Designing a minibinder against a bacterial DUF6883 domain-containing protein

The target was a bacterial DUF6883 domain-containing protein, with the sequence: MRLSSDVVIPDEKLTKYLLVHRLWDDKSKFLGLAGFTKDNPTELKKALVVLARDCEAIYDGDSEYGEFFRTEGVLMGPNGRALKVTAVWLRWKADGQVRFVTLKPRRENIK

The starting minibinder had the sequence: MSKKEKLLNLMGEEFFKELKKKVKKLLKKKSKITKEDLFDLGSAIIIALDELESYVEDYGFEKEAEKYENKFRDIDKKWGKKFYKIYESQ

Predicted starting complex, target first:
């Protein structure tokens, strides 16, 4: 199944979470390898929209808020480098919108 | 206790503290609870569970991780459900 292009990617997920250095759960170093920084958050937003449209979405369970989906694919960075990722999406029960939750490096880079 | 197990416990406690802080903020909110409030709490719970799962995949300590998984899921079941009902009734 593929997610539609109507996905919602809250700006705070980019500017206050993914692209911010953190002691725990620091994704900004990984994303920085491809040139995603807090100075160009729209580049990450565009790449995530492409991921949602072009990659298979796999059902990954339920919560009180709705249904989870995982997409495994590639984020193409502004510096030309590709990052292999797993992204987590929630089809939110309250309005049916698919919303971006988080991403992480895909462990199967090593083979 | 190993260094990696101590780190798991610190991570779990910090996530749990963050979730409780979000719950307290919503309990004290004087205006209506919004869909964005519900998503903020829900996504924070999802992130905590996902990071815990990733840690276990890399380093193990499934029993210790289960403790935190249960804590995070209990917040979701108790407070997520409660705030959703409040949101619907507004």
């Amino acid at each position: 199944m593929r997610l539609s292009s109507d996905v919602v990617i809250p700006d705070e997920k980019l500017t206050k979470y993914l692209l911010v250095h953190r002691l725990w759960d620091d994704k900004s170093k990984f994303l920085g390898l491809a040139g995603f920084t807090k100075d160009n958050p729209t580049e990450l937003k565009k790449a995530l929209v492409v991921l949602a449209r072009d990659c298979e979405a796999i059902y990954d369970g339920d919560s009180e808020y709705g249904e989870f989906f995982r997409t495994e694919g590639v984020l193409m960075g502004p510096n030309g480098r590709a990052l292999k990722v797993t992204a987590v999406w929630l089809r939110w029960k309250a309005d049916g919108q698919v919303r971006f939750v988080t991403l992480k490096p895909r462990r199967e880079n090593i083979k | 206790m190993s260094k990696k197990e101590k780190l798991l416990n610190l991570m779990g406690e910090e996530f749990f503290k963050e979730l409780k802080k979000k719950v307290k903020k919503l309990l004290k909110k004087k205006s209506k609870i919004t869909k964005e409030d519900l998503f903020d709490l829900g996504s924070a719970i999802i992130i905590a569970l996902d990071e815990l799962e990733s840690y276990v995949e890399d380093y193990g300590f499934e029993k210790e991780a289960e403790k935190y998984e249960n804590k995070f899921r209990d917040i979701d079941k108790k407070w997520g459900k409660k705030f959703y009902k409040i949101y619907e009734s507004q």

All structures and binding outcomes here were computed, and none was measured.

The first design changed Phe15 to His in the binder's first helix, where the phenylalanine only grazed target Asp25. The modelled interface was essentially unchanged, and the starting design remained the current lead. The histidine brushed target Arg22 and Trp24, so probably neither ring contributed much here.

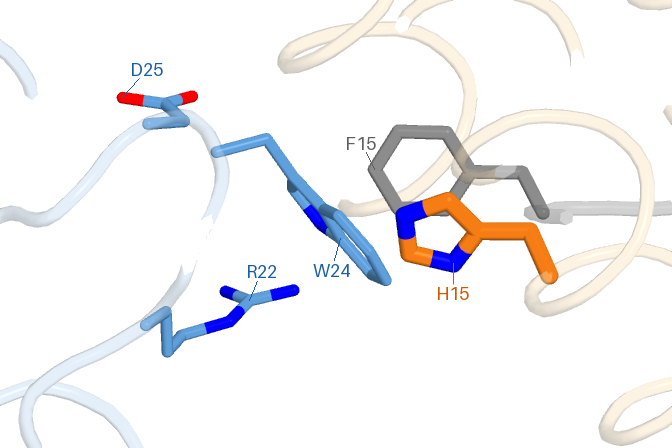
Phe15 to His near target Arg22, Trp24 and Asp25, with the old side chain gray, the new one orange and target residues blue. Dashes in these pictures mark polar contacts in a single prediction; the description keeps to bonds found in a majority of the models.

In the second helix, Ile46 to Glu replaced a side chain resting on Phe68 and Val101 in the target's strands. The predicted interaction held steady, and the substitution was not kept. Glutamate retained those contacts and reached target Val88, but lay near the negative target Asp60. Extra packing may have offset charge repulsion.

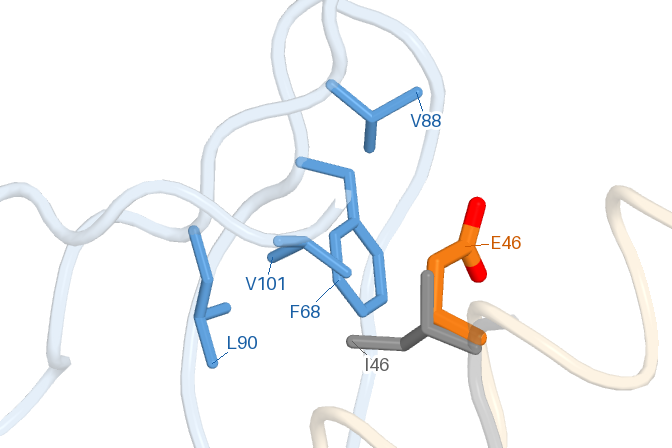
Ile46 to Glu, with target Phe68, Val88, Leu90 and Val101.

The next design paired Ile47 to Ser with Glu53 to Phe, both in the second helix. The isoleucine had packed against target Tyr17 and Thr102, while the glutamate hardly reached target Lys104. The modelled interface deteriorated. Serine made only faint contacts and phenylalanine found no stable partner, suggesting that packing had been given up for nothing in return.

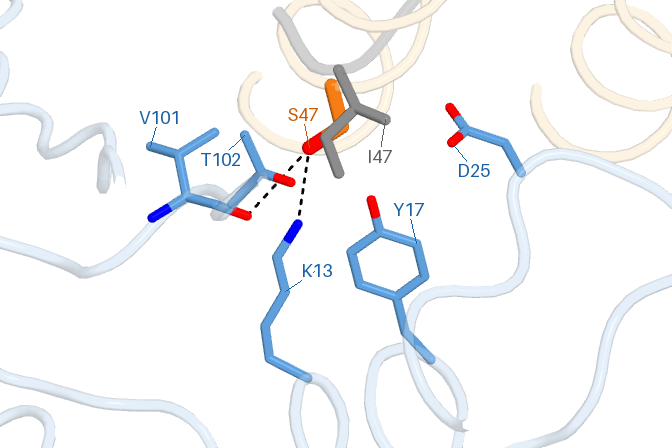
Ile47 to Ser, with target Lys13, Tyr17, Asp25, Val101 and Thr102.

Glu14 to Gln, at a first-helix position skimming target Trp24, came with Ile47 to Thr, at the position against target Tyr17 and Thr102. The predicted gain was large, and this design became the current lead. Glutamine packed against Trp24. Threonine stayed against Tyr17 and hydrogen-bonded to target Lys13 and the backbone of target Val101. Nearby, binder Glu51 gained packing and a hydrogen bond with Tyr17. Threonine is branched like isoleucine but carries a hydroxyl, which plausibly suited this partly polar site, although either substitution could have driven the gain.

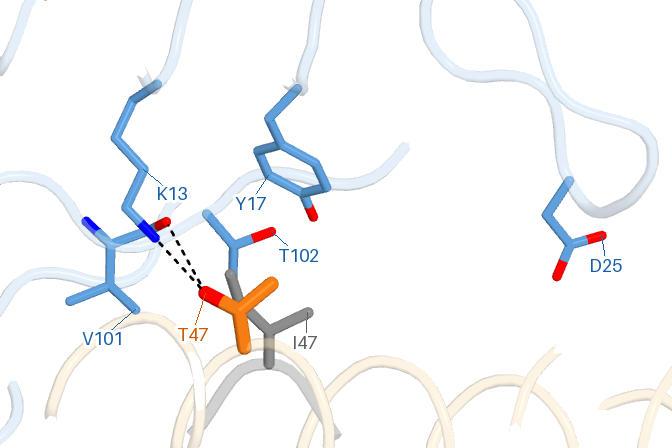
Ile47 to Thr, with target Lys13, Tyr17, Asp25, Val101 and Thr102.

Glu51 to Asp and Ser54 to Glu followed in the second helix. Besides engaging target Tyr17, Glu51 had lain against target Lys27 and formed a salt bridge with target Arg22; Ser54 had hydrogen-bonded to target Lys104. The modelled interaction got weaker. Aspartate held on to Tyr17, and both new acids paired with Lys27, which apparently did not make up for the missing links to Arg22 and Lys104.

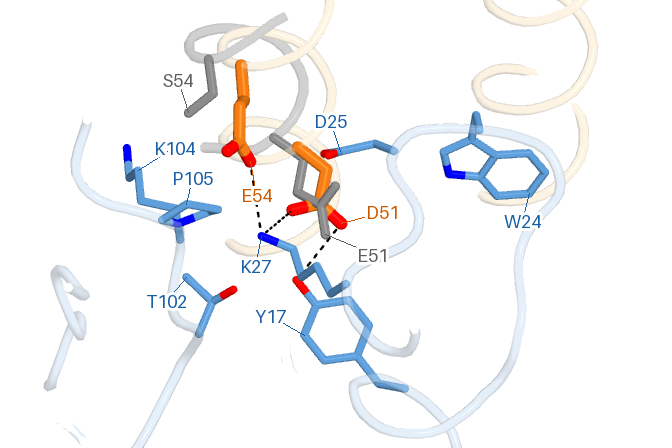
Glu51 to Asp and Ser54 to Glu, with target residues including Tyr17, Lys27 and Lys104.

Another second-helix design combined Phe39 to Tyr with Thr47 to Tyr. The phenylalanine had nestled among target Pro10, Leu90, Trp92 and Arg99, and the threonine had bonded to target Lys13 and Val101. A large predicted loss resulted. Binder Tyr39 kept only Trp92 and Arg99, while binder Tyr47 lay against target Tyr17 and Thr102 without threonine's hydrogen bonds. Both nonpolar packing and polar fit seemed to suffer.

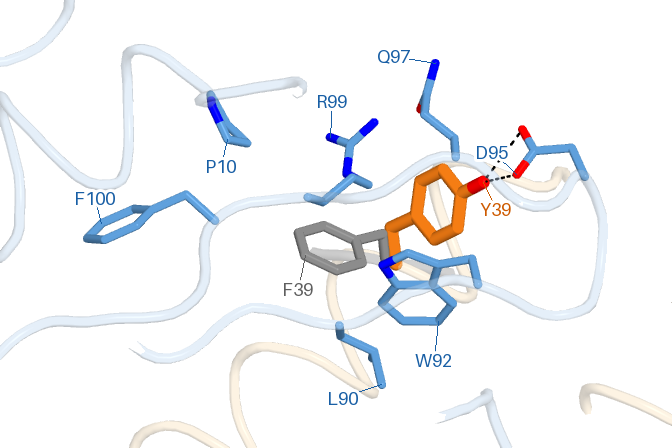
Phe39 to Tyr, with target residues including Pro10, Leu90, Trp92 and Arg99.

Phe39 to Tyr was then paired with Leu10 to Phe, which altered a first-helix contact with target Leu23. The modelled interface deteriorated sharply. Phenylalanine scarcely reached Leu23, and tyrosine hydrogen-bonded to the backbone of target Phe100 but again lost target Leu90. An added hydroxyl may fit poorly beside that leucine, though Phe39 to Tyr was never tested alone.

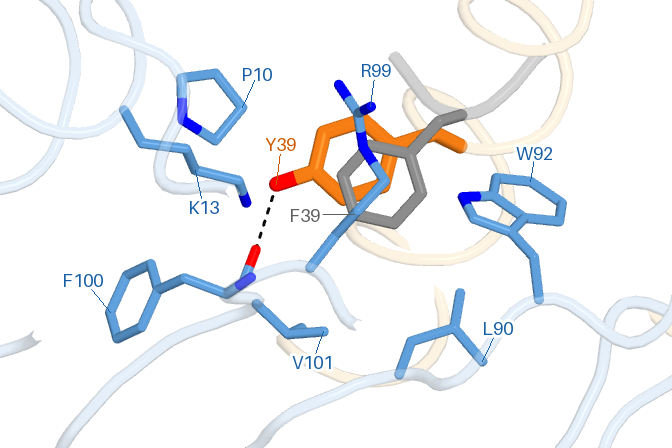
Phe39 to Tyr, with target residues including Lys13, Leu90, Trp92 and Phe100.

Phe15 to His returned alongside Ile46 to Val. In the current lead, Phe15 packed against target Trp24, and Ile46 against target Phe68 and Val101. The outcome was a predicted loss. Histidine made only glancing contact with Trp24, while valine kept the same partners with one carbon fewer. Thinner packing at either site could have been responsible, since the earlier neutral result for histidine came when Phe15 was less engaged.

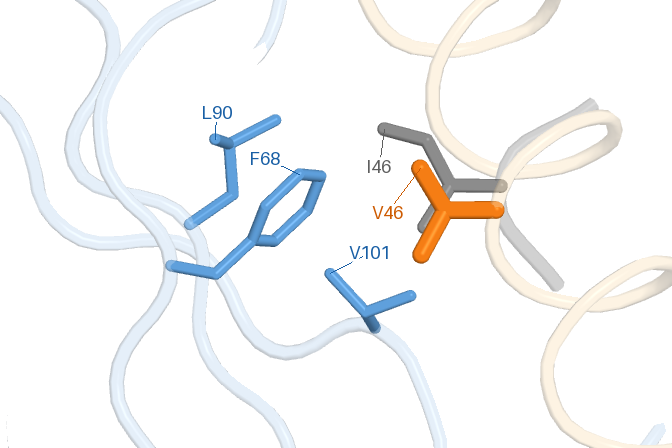
Ile46 to Val, with target Phe68, Leu90 and Val101.

Phe39 to Leu removed the ring from the patch around target Trp92, and Tyr55 to Phe changed a second-helix residue lightly touching target Trp24 and Asp25. Together they weakened the modelled interaction. Leucine retained target Leu90, Trp92 and Arg99 but not Pro10, and binder Phe55 had no lasting contact. Binder Ser54 also lost its bond to target Lys104. Leucine perhaps covered the patch less fully than phenylalanine.

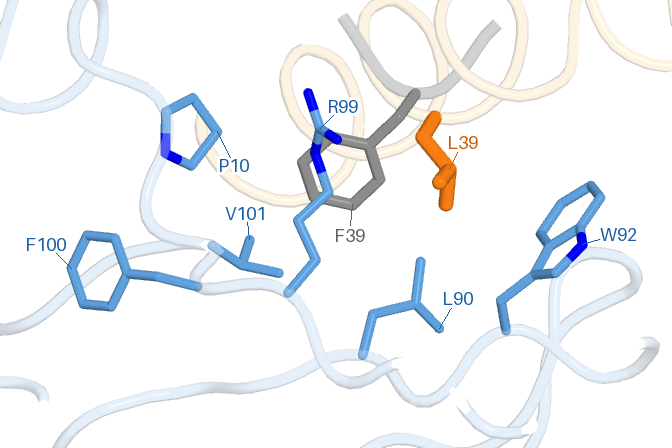
Phe39 to Leu, with target residues including Pro10, Leu90, Trp92 and Arg99.

Phe15 to Glu and Leu38 to Ile changed first- and second-helix residues that leaned on target Trp24 and Trp92, respectively. The modelled interaction got much weaker. Glutamate formed a salt bridge with target Arg22 and a hydrogen bond with Trp24, and isoleucine touched target Tyr65 as well as Trp92. However, binder Leu10 and Glu51 lost their packing against target Leu23 and Tyr17. The new polar links may have been poor replacements for close packing.

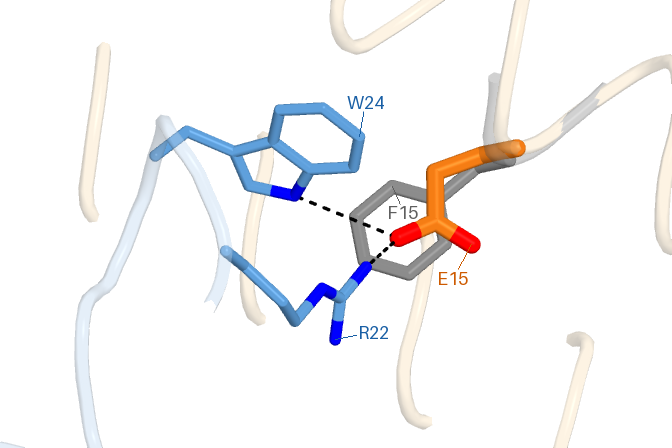
Phe15 to Glu, with target Arg22 and Trp24.

Next came Phe39 to Asn, at the patch around target Trp92, with Tyr59 to Glu, whose tyrosine had hydrogen-bonded to target Asp25 from the second helix's far end. The predicted loss was large. Asparagine packed only against target Arg99, glutamate made no stable contact, and binder Leu38 came off Trp92. A small polar side chain probably left the hydrophobic patch poorly covered.

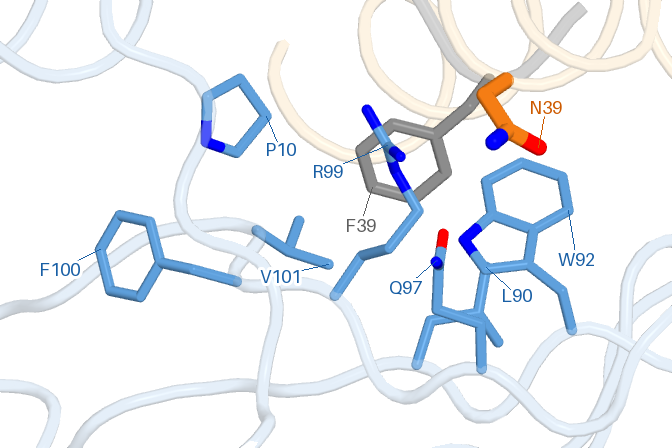
Phe39 to Asn, with target residues including Pro10, Leu90, Trp92 and Arg99.

Leu38 to Ile, beside target Trp92, was combined with Thr47 to Leu, at the residue bonded to target Lys13 and Val101. The modelled interface deteriorated greatly. The binder could not be placed reliably on the target, so no contacts were available to explain the result. Leucine's lack of a hydroxyl was only one possible cause.

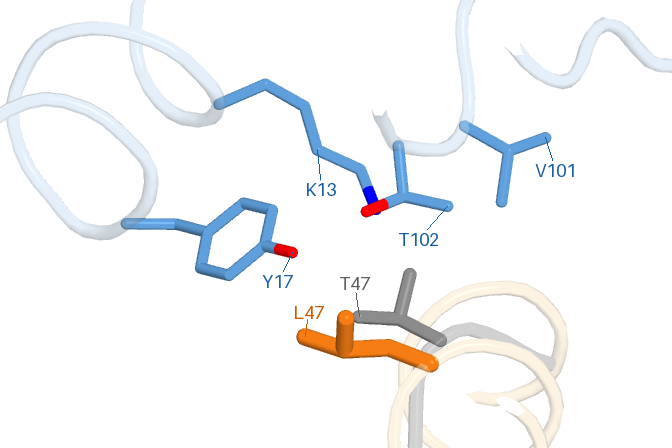
Thr47 to Leu, with target Lys13, Tyr17, Val101 and Thr102.

Glu51 to Lys reversed the charge facing target Tyr17, Arg22 and Lys27, while Tyr55 to Met changed a marginal contact with target Trp24 and Asp25. A steep predicted loss followed. Lysine merely brushed Asp25, and methionine had no settled partner. A positive side chain likely suited the neighboring Arg22 and Lys27 poorly.

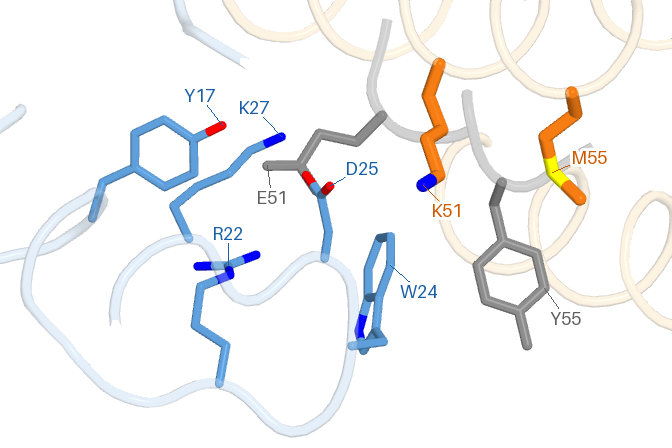
Glu51 to Lys and Tyr55 to Met, with target Tyr17, Arg22, Trp24, Asp25 and Lys27.

Glu51 to Val changed that same glutamate on its own. The modelled interaction became far weaker. Valine rested against target Asp25 and kept none of the glutamate's contacts, while binder Thr47 lost its hydrogen bonds to target Lys13 and Val101. This isolated the importance of binder position 51 and suggested that its glutamate helped seat the neighboring helical turn.

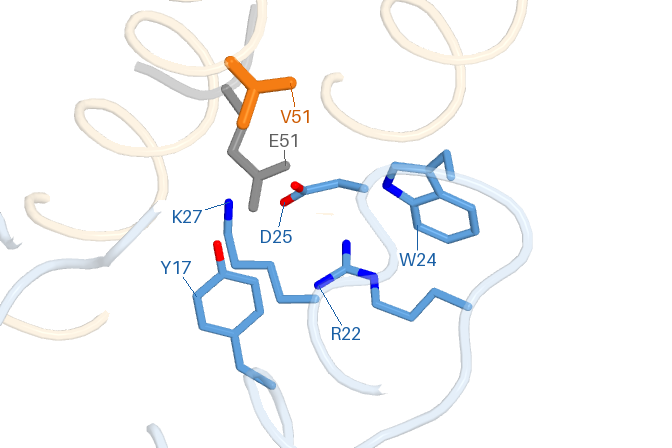
Glu51 to Val, with target Tyr17, Arg22, Trp24, Asp25 and Lys27.

Phe39 to His was paired with Tyr59 to Glu, again altering the contacts with the target's Trp92 patch and Asp25. The modelled interface deteriorated. Histidine packed against target Trp92 and Arg99 and hydrogen-bonded to target Asp95, but missed Pro10 and Leu90; the glutamate was again unengaged. The loss was milder than with asparagine and the same companion substitution, probably because a ring preserved more packing.

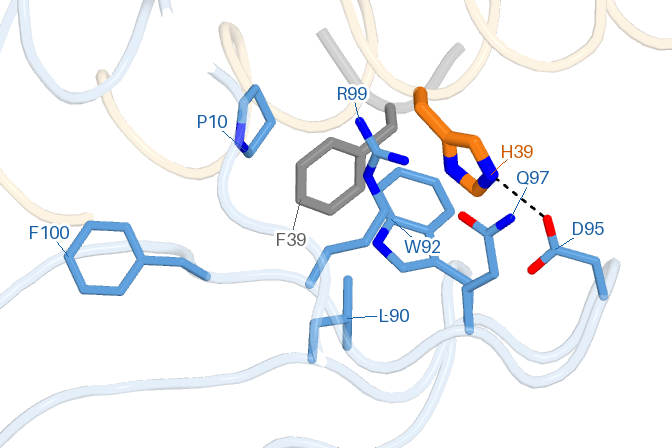
Phe39 to His, with target residues including Pro10, Leu90, Trp92, Asp95 and Arg99.

Lys35 to Ser, early in the second helix, came with Gly80 to Ala in the third. The lysine had formed a salt bridge with target Asp95 while lying near the positive target Arg99, and the glycine had grazed target Tyr65. The modelled interface improved, making this the current lead. Serine hydrogen-bonded to target Trp92 and Asp95, whereas alanine still hardly met Tyr65. Elsewhere, binder Glu18 replaced binder Glu51 as the salt-bridge partner of target Arg22. The new bonds and relief of repulsion may have helped, as may alanine's preference for helices; their effects were not separated.

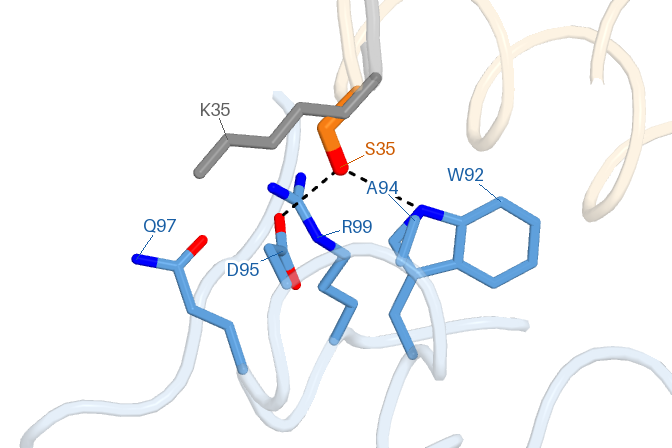
Lys35 to Ser, with target Trp92, Ala94, Asp95, Gln97 and Arg99.

In the first helix, Leu7 to Phe and Glu18 to Asp changed the partners of target Leu23 and Arg22, respectively. This brought a predicted loss. Phenylalanine lay against target Trp24 instead, and aspartate preserved the salt bridge. Binder Thr47, however, lost its hydrogen bonds, hinting that the changes had shifted how the second helix sat.

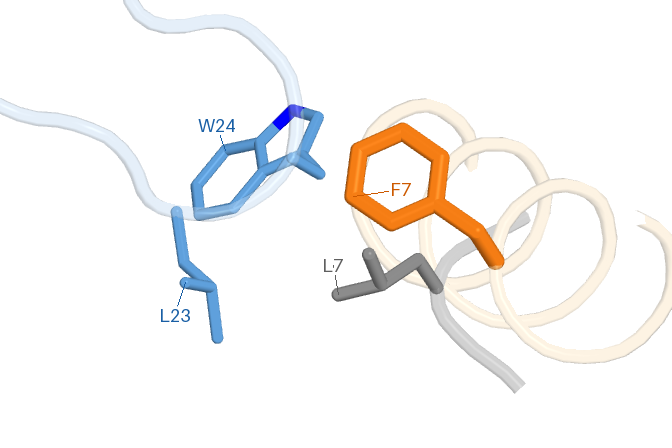
Leu7 to Phe, with target Leu23 and Trp24.

Gly42 to Val added a side chain at a second-helix position with no consistent target contact. The modelled interaction got stronger, and the substitution joined the current lead. Valine packed against target Tyr65 and Trp92, apparently filling unused space beside their rings. In the third helix, binder Lys81 gained a backbone hydrogen bond to Tyr65, and binder Tyr84 reached Trp92.

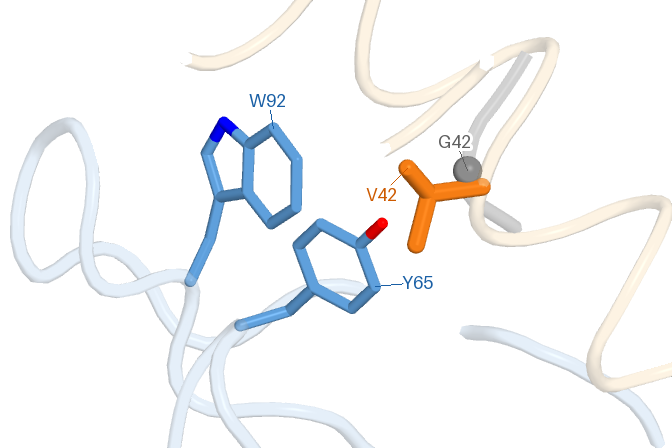
Gly42 to Val, with target Tyr65 and Trp92.

Leu38 to Tyr and Ser43 to Gln enlarged second-helix residues that had packed against target Trp92 and hydrogen-bonded to target Lys13, respectively. The modelled interface deteriorated severely. Both kept their partners, and tyrosine added target Tyr65, so the local contacts did not explain the outcome. Packing was lost farther away, including that of binder Leu10 with target Leu23, perhaps because the extra bulk displaced the binder.

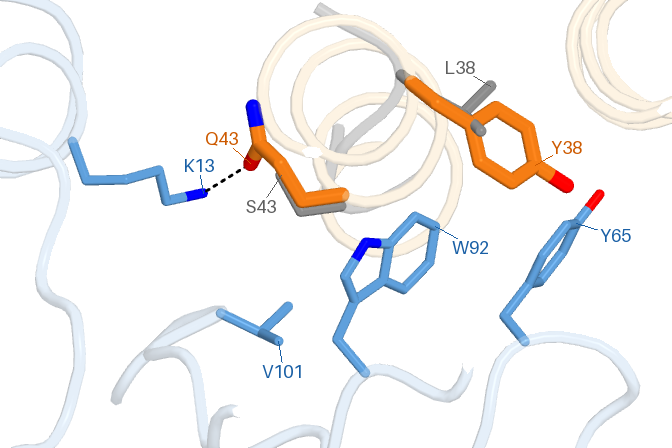
Leu38 to Tyr and Ser43 to Gln, with target Lys13, Tyr65, Trp92 and Val101.

The best design overall carried Glu14 to Gln, Lys35 to Ser, Gly42 to Val, Ile47 to Thr and Gly80 to Ala. Its interface was confidently modelled and showed a large predicted gain over the start.

Its sequence was: MSKKEKLLNLMGEQFFKELKKKVKKLLKKKSKITSEDLFDLVSAIITALDELESYVEDYGFEKEAEKYENKFRDIDKKWAKKFYKIYESQ

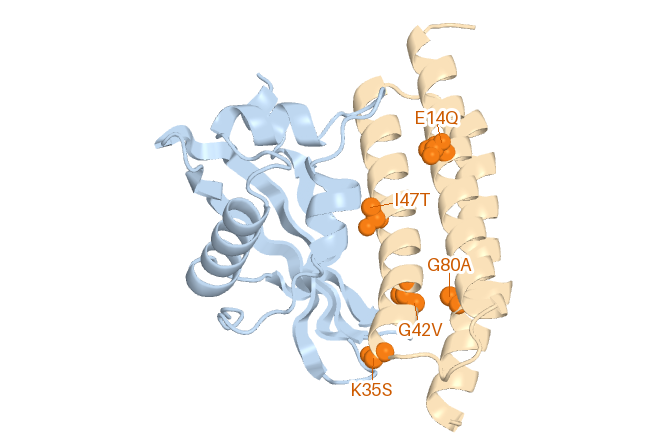
The final complex, with the target pale blue, the binder pale orange and side chains that differ from the start as orange spheres.

The predictions favored an interface carried by the binder's second helix. Around target Trp92, they preferred hydrophobic side chains: binder Phe39, Leu38 and Val42, the last also reaching target Tyr65. Beside these, the small, neutral hydrogen-bonding Ser35 was favored together with Ala80. Binder Ile46 covered target Phe68 and Val101, although glutamate was tolerated there in the starting design.

Farther along, the predictions favored specific polar contacts: binder Thr47 with target Lys13 and the Val101 backbone, binder Ser43 with Lys13, and binder Glu51 with target Tyr17. Binder Asp50, Ser54, Glu57 and Asp58 complemented the positive target Lys104 and Arg107. From the first helix, binder Leu10, Met11, Gln14 and Phe15 covered the target loop bearing Leu23 and Trp24.

The predictions argued against replacing binder Phe39, exchanging Thr47 for a bulky residue, shortening Glu51 or removing its negative charge, and enlarging positions 38 and 43 together. Most of those cautions came from paired substitutions. New local contacts often accompanied a predicted loss, so the favored additions were those that also preserved the main packing and hydrogen bonds elsewhere.